The target is an HMA domain-containing protein from Cytophagales.

Target sequence: MKKIEFKTNIMCGNCIEKVTPYLQKADSVEQWKVDTSTKEKVLTVEGDKVNEKQVVQAVQDAGYKIERK

Starting binder sequence: SAEEYFREFGVEDEDVREIIEDVVTVLEGHPPDEVEKMRNDIIANAAKLAGENADLVRRVATEIADRILERKRRAQ

All structures and binding effects are computed rather than measured, and may be in error.

## Variant 1

Carrying Glu34Asp, the binder is predicted to bind better than the starting design. This helix 3 position keeps its salt bridge to target Lys18, and the shorter side chain also packs against that lysine, which suggests a closer fit. The variant becomes the current lead.

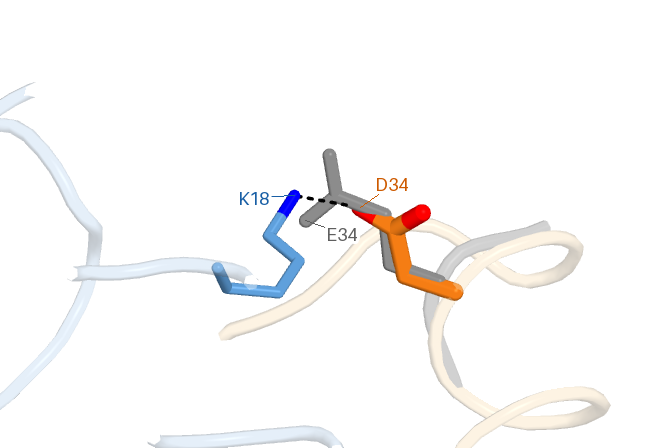
Glu34Asp beside target Lys18, with the old side chain gray, the new one orange and the target residue blue. Throughout, dashed lines are the polar contacts of just the one model drawn; the text goes by what most predictions agree on, which may be fewer bonds.

## Variant 2

Variant Glu18Leu + Val26Tyr shows a large loss in predicted affinity, and no reliable bound structure emerges. In the current lead's helix 2, Glu18 pairs with target Lys39, while Val26 rests on target Asn9, Met11 and Tyr64. Losing the charge or crowding the valine's site could each be responsible.

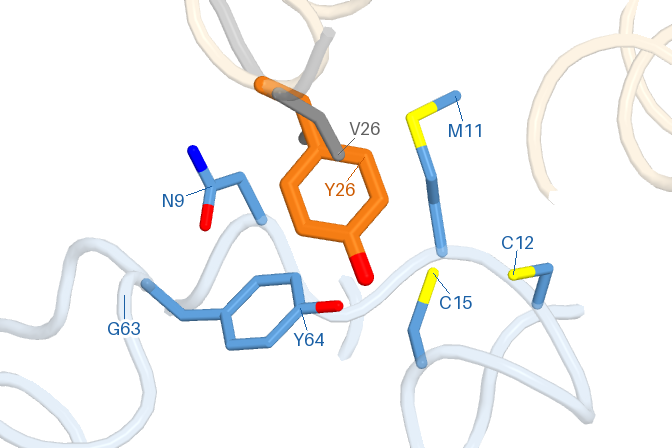
Val26Tyr, overlaid on the earlier pose, near target Asn9, Met11 and Tyr64.

## Variant 3

If Asp15Trp is made, binding is expected to be poorer than the current lead's. The helix 2 aspartate forms a salt bridge with target Lys39, whereas tryptophan only lies against it, and binder Ile19 loses touch with that lysine. Aromatic packing apparently does not replace the charge pair.

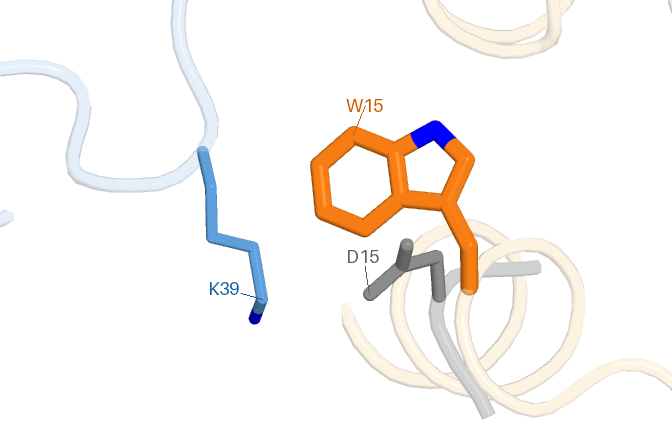
Asp15Trp beside target Lys39.

## Variant 4

With Gly29Ala + Ile42Met, predicted binding improves. Ala29 in helix 2 grazes target Gly63, where glycine had no stable contact. Met42 in helix 3 keeps the packing on target Met11 and Cys12, though here not Cys15, and binder Val23 now reaches target Met11. Either alanine's helix preference or methionine's flexibility may help. Both mutations enter the current lead.

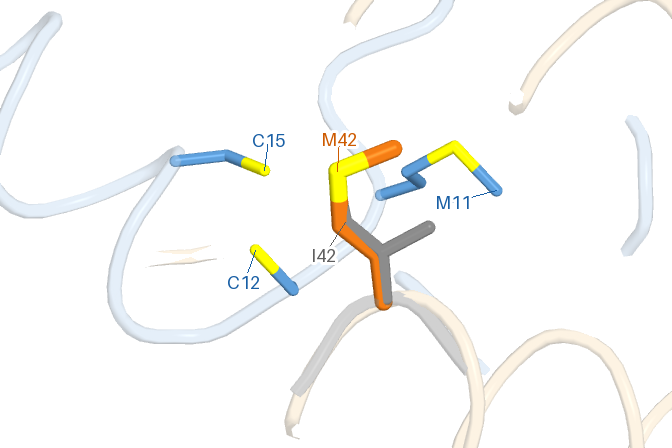
Ile42Met with target Met11, Cys12 and Cys15.

## Variant 5

Carrying Glu21Arg, the binder is about level with the current lead in predicted binding. Neither side chain at this helix 2 position consistently touches the target, which probably explains why reversing the charge matters so little. The mutation is not kept.

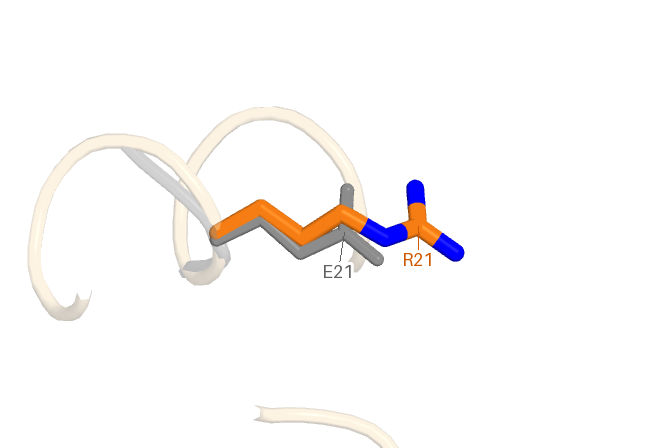
Glu21Arg, with no target residue near enough to draw.

## Variant 6

Variant Asp22Tyr + Met38Ile suffers a large loss in computed affinity and cannot be placed on the target with confidence. In the current lead, Asp22 in helix 2 packs against target Met11 and pairs with target Lys41. Met38 in helix 3 only brushes target Cys12, Asn14 and Tyr64. Removing the acid is a plausible cause, but it is not tested alone.

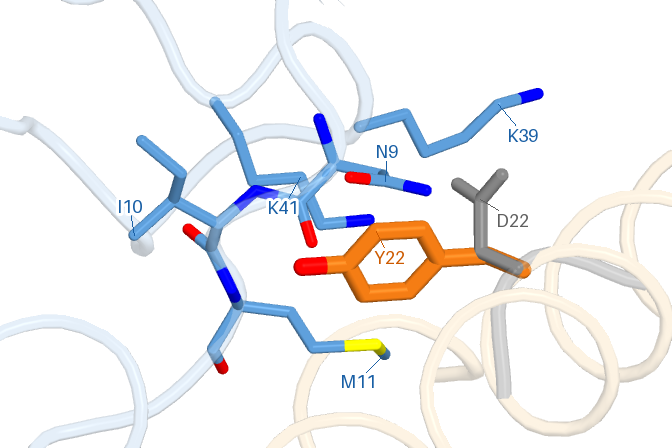
Asp22Tyr, overlaid on the earlier pose, near target Asn9, Met11 and Lys41.

## Variant 7

If Leu49Ser is made, binding is expected to be far poorer. The helix 3 leucine covers target Ser37 and Thr38, while serine meets target Thr38 and Lys39. New contacts appear elsewhere, but the losses include the salt bridge from binder Asp22 to target Lys41. Leucine's nonpolar bulk may help seat the whole binder.

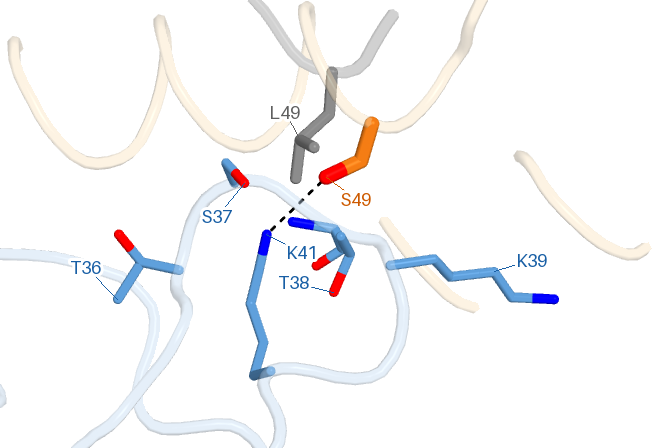
Leu49Ser beside target Ser37, Thr38 and Lys39.

## Variant 8

With Thr25Ile + His30Met, modelled binding weakens sharply. Position 25 in helix 2 still lies against target Lys65. The binder's loop histidine packs against target Lys18, Gly63 and Tyr64 and hydrogen-bonds to the backbone of target Ala62, whereas methionine makes only glancing contacts. That loss may loosen the interface, since binder Asp22 also parts from target Met11 and Lys41.

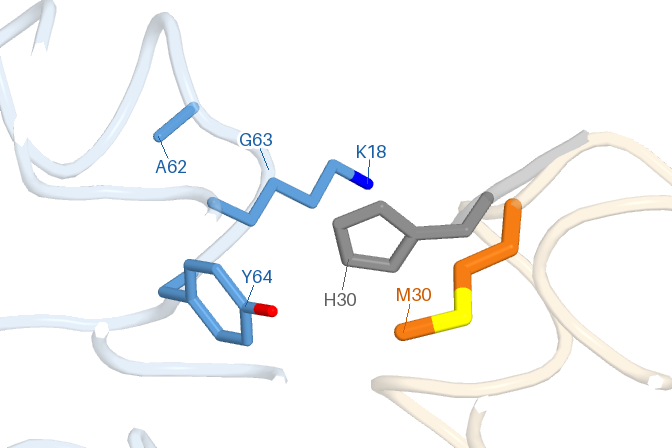
His30Met with target Lys18, Ala62, Gly63 and Tyr64.

## Variant 9

Carrying Ile19Trp + Val26Leu, the binder is predicted to be greatly impaired relative to the current lead. In helix 2, position 19 stays against target Lys39, while position 26 keeps target Tyr64 but trades target Asn9 for Met11. Binder Asp22 switches from target Lys41 to Lys39, and binder Asp15 loses its salt bridge. The added bulk may disturb these charge pairs.

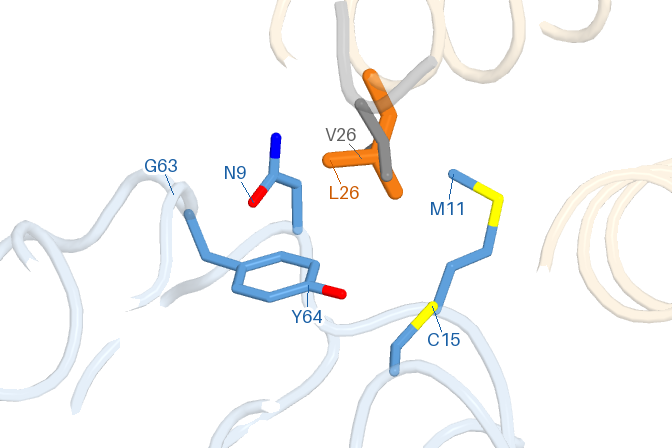
Val26Leu among target Asn9, Met11 and Tyr64.

## Variant 10

Variant Thr25Asp + Val60Ile shows a gain in predicted affinity. Asp25 in helix 2 preserves threonine's packing against target Lys65 and adds a salt bridge to it. Position 60 in helix 4 has no stable target contact before or after. The new charge pair is the likelier explanation, though an effect within the binder remains possible. Both mutations join the current lead.

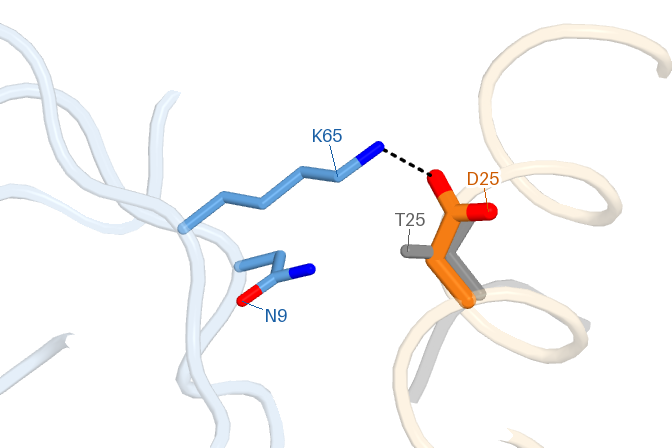
Thr25Asp with target Asn9 and Lys65.

## Variant 11

If Ala46Lys is made, binding is expected to be much poorer, and the model finds no dependable pose. The helix 3 alanine lightly touches target Met11. A long, positive side chain may be crowded here, or repelled by nearby target Lys41.

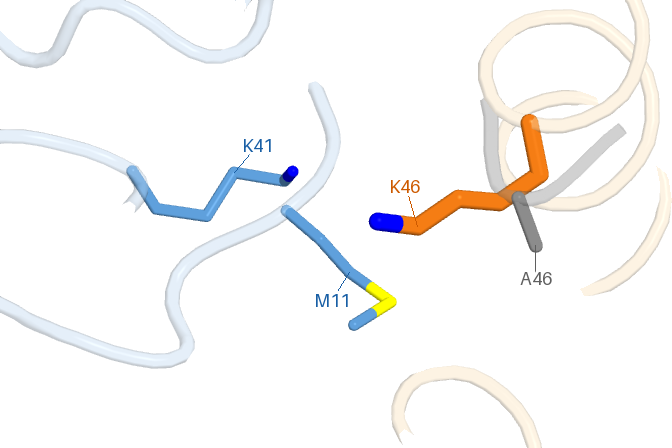
Ala46Lys with target Met11 and Lys41.

## Variant 12

With Asp41Thr + Ala46Gln, both in helix 3, predicted binding weakens greatly. Thr41 retains aspartate's contacts with target Cys12 and Asn14. Gln46 reaches further than alanine, packing against target Met11 and hydrogen-bonding to target Lys41, while binder Asp22 loses both of those partners. Glutamine may be displacing a more valuable interaction.

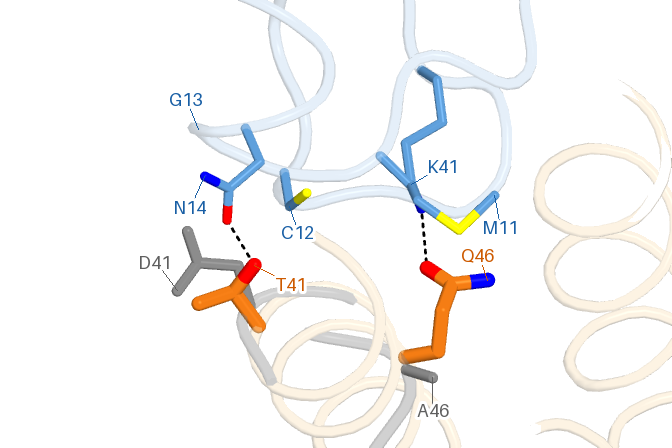
Asp41Thr + Ala46Gln with target Met11, Cys12, Asn14 and Lys41.

## Variant 13

Carrying Asp41Thr alone, the binder is predicted to bind less well than the current lead. Threonine still touches target Cys12 and hydrogen-bonds to target Asn14. However, the backbone of binder Lys37 loses its bond to that asparagine, and binder Met42 loses the contact it makes with target Cys15 in the current lead. The milder decline suggests that Ala46Gln adds harm in the preceding variant.

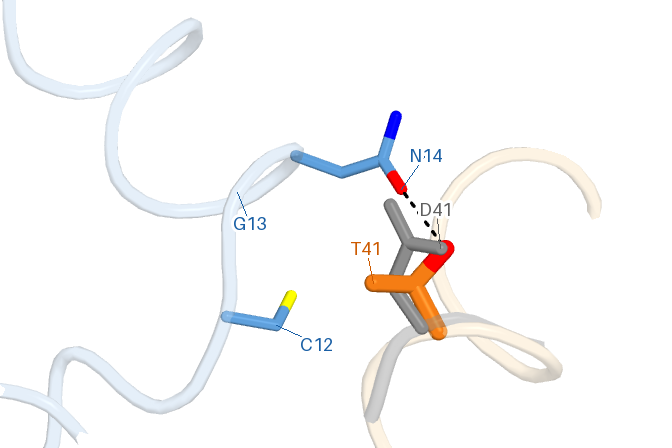
Asp41Thr beside target Cys12, Gly13 and Asn14.

## Variant 14

Variant Ala29Met + Asp41Leu gives a loss in computed affinity. Binder Ala29 sits against target Gly63 in the current lead, but methionine only skims it. Leu41 stays on target Cys12, yet its side chain cannot hydrogen-bond to target Asn14, which also loses its bond to the binder's Lys37 backbone. Either mutation could contribute.

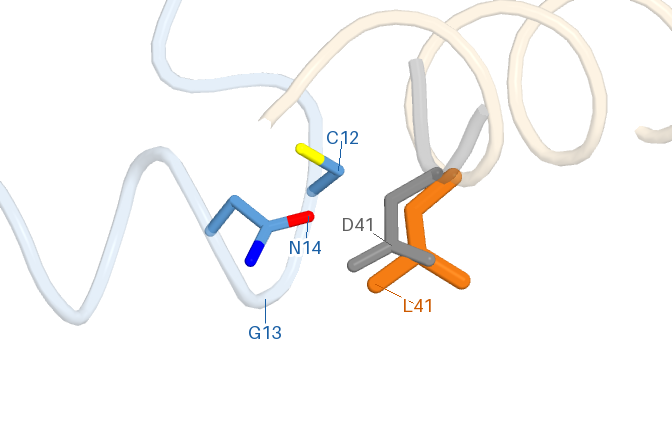
Asp41Leu beside target Cys12, Gly13 and Asn14.

## Variant 15

If His30Val + Ala46Ile is made, predicted binding is far poorer. Valine gives up the loop histidine's contacts with target Ala62, Gly63 and Tyr64. Ile46, like alanine, scarcely meets target Met11, but binder Asp22 and Val23 lose their packing there, and the salt bridge to target Lys41 breaks. Both a detached loop and crowding at position 46 are plausible.

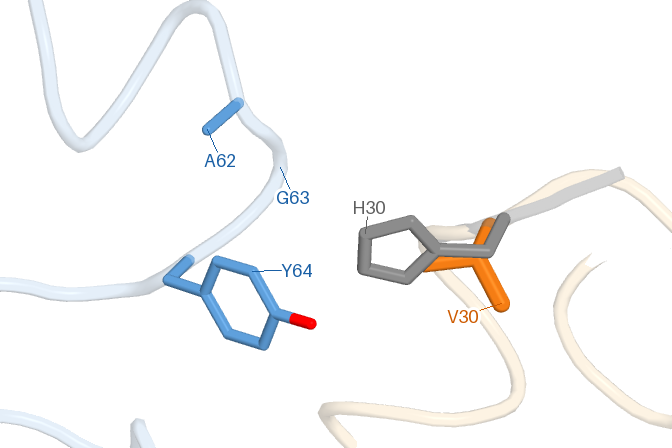
His30Val with target Ala62, Gly63 and Tyr64.

## Variant 16

With Asn45Tyr, modelled binding weakens steeply. The helix 3 asparagine hydrogen-bonds to the backbones of target Met11 and Thr36. Tyrosine packs against both but bonds only to the threonine, and binder Asp34, Lys37 and Met42 lose contacts. The ring may be too large to let this helix settle.

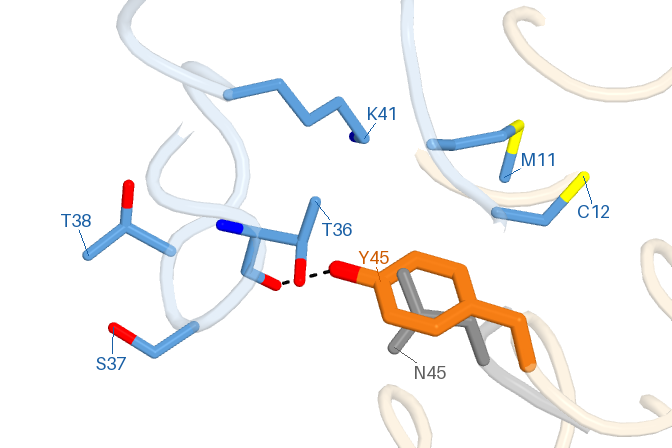
Asn45Tyr among target Met11, Cys12, Thr36 and Ser37.

## Variant 17

Carrying Asp22Glu + Val26Thr, the binder falls far below the current lead in predicted binding. Glu22 keeps aspartate's partners, target Asn9, Met11 and Lys41. Thr26 stays on target Tyr64 and replaces packing against target Asn9 with a hydrogen bond. Binder His30 moves its hydrogen bond from target Ala62 to Gly63, and binder Met42 leaves target Cys15. These modest shifts do not readily explain so large a drop.

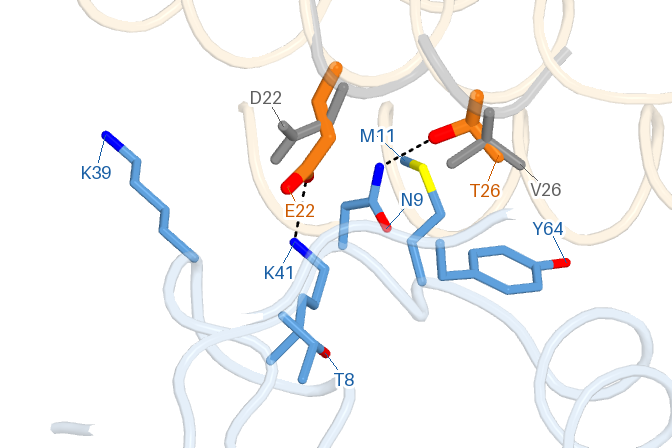
Asp22Glu + Val26Thr with target Asn9, Met11, Lys41 and Tyr64.

## Variant 18

Variant Glu18Asn + Asn45His shows a large loss in predicted affinity. Binder position 18 gives up its salt bridge to target Lys39. His45 keeps the backbone hydrogen bonds to target Met11 and Thr36, but binder Lys37 and Met42 lose their respective contacts with target Asn14 and Cys15. The missing charge, the larger ring or both may be responsible.

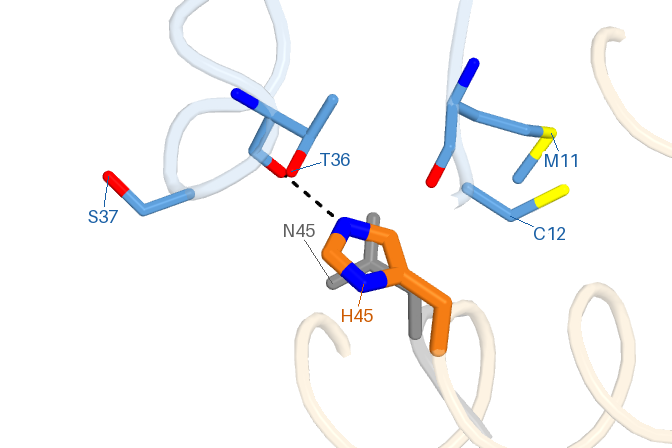
Asn45His among target Met11, Cys12, Thr36 and Ser37.

## Variant 19

If Val26Ile + Asn45Gln is made, binding is expected to be comparable to the current lead's. Ile26 preserves valine's packing against target Asn9 and Tyr64. Gln45 bonds to the backbone of target Thr36 but only packs against target Met11. New bonds from binder Asp41 to the backbones of target Gly13 and Asn14 may offset losses here and elsewhere. Neither mutation is kept.

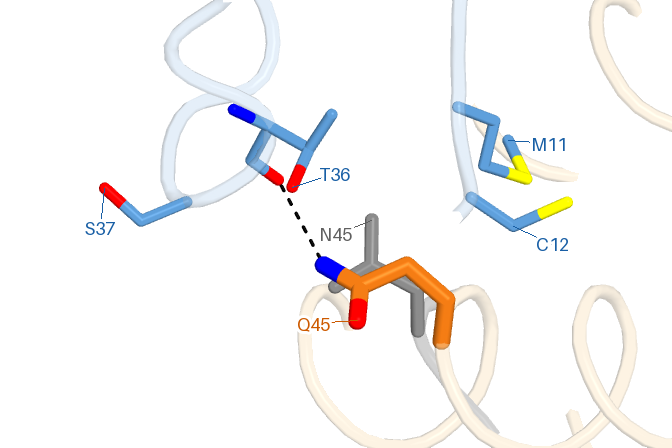
Asn45Gln among target Met11, Cys12, Thr36 and Ser37.

## Final design

The best design is variant 10, which carries Thr25Asp + Gly29Ala + Glu34Asp + Ile42Met + Val60Ile. It is predicted to bind far better than the starting design, and its interface is modelled with confidence.

Final binder sequence: SAEEYFREFGVEDEDVREIIEDVVDVLEAHPPDDVEKMRNDMIANAAKLAGENADLVRRIATEIADRILERKRRAQ

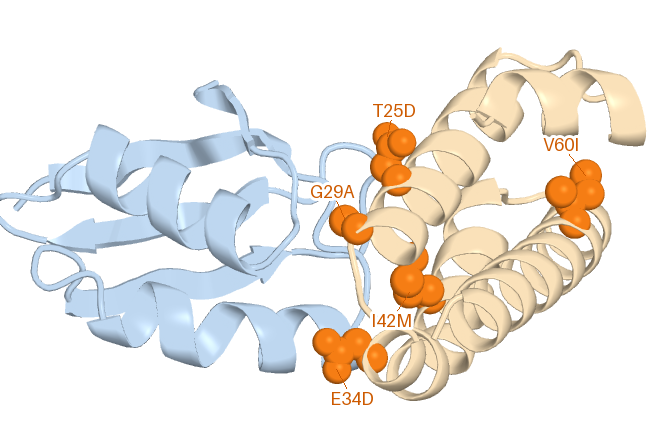
The final complex, with the target pale blue, the binder pale orange and side chains that differ from the start as orange spheres.

## What the predictions favor

The predictions favor acidic side chains facing the target's lysines: binder Asp15 and Glu18 at target Lys39, binder Asp22 at target Lys41, binder Asp25 at target Lys65, and binder Asp34 at target Lys18. The Asp22 salt bridge disappears in several of the poorest variants, although keeping it is not sufficient.

Nonpolar packing is favored from binder Val23 and Met42 around target Met11, binder Val26 (or perhaps isoleucine) at target Asn9 and Tyr64, binder Ala29 at target Gly63, and binder Leu49 at target Ser37 and Thr38. The preferred hydrogen bonds join binder His30 to the target Ala62 backbone, binder Asp41 to target Asn14, and binder Asn45 to the target Met11 and Thr36 backbones. Glutamine appears tolerable at position 45, at least alongside Ile26.

In the binder, the predictions disfavor removing interface acids, enlarging Ala46, placing rings at positions 26 or 45, replacing His30 with a nonpolar residue, and shrinking Leu49 to serine. The lessons at positions 18, 22, 26 and 30 rest on paired mutations and are less certain.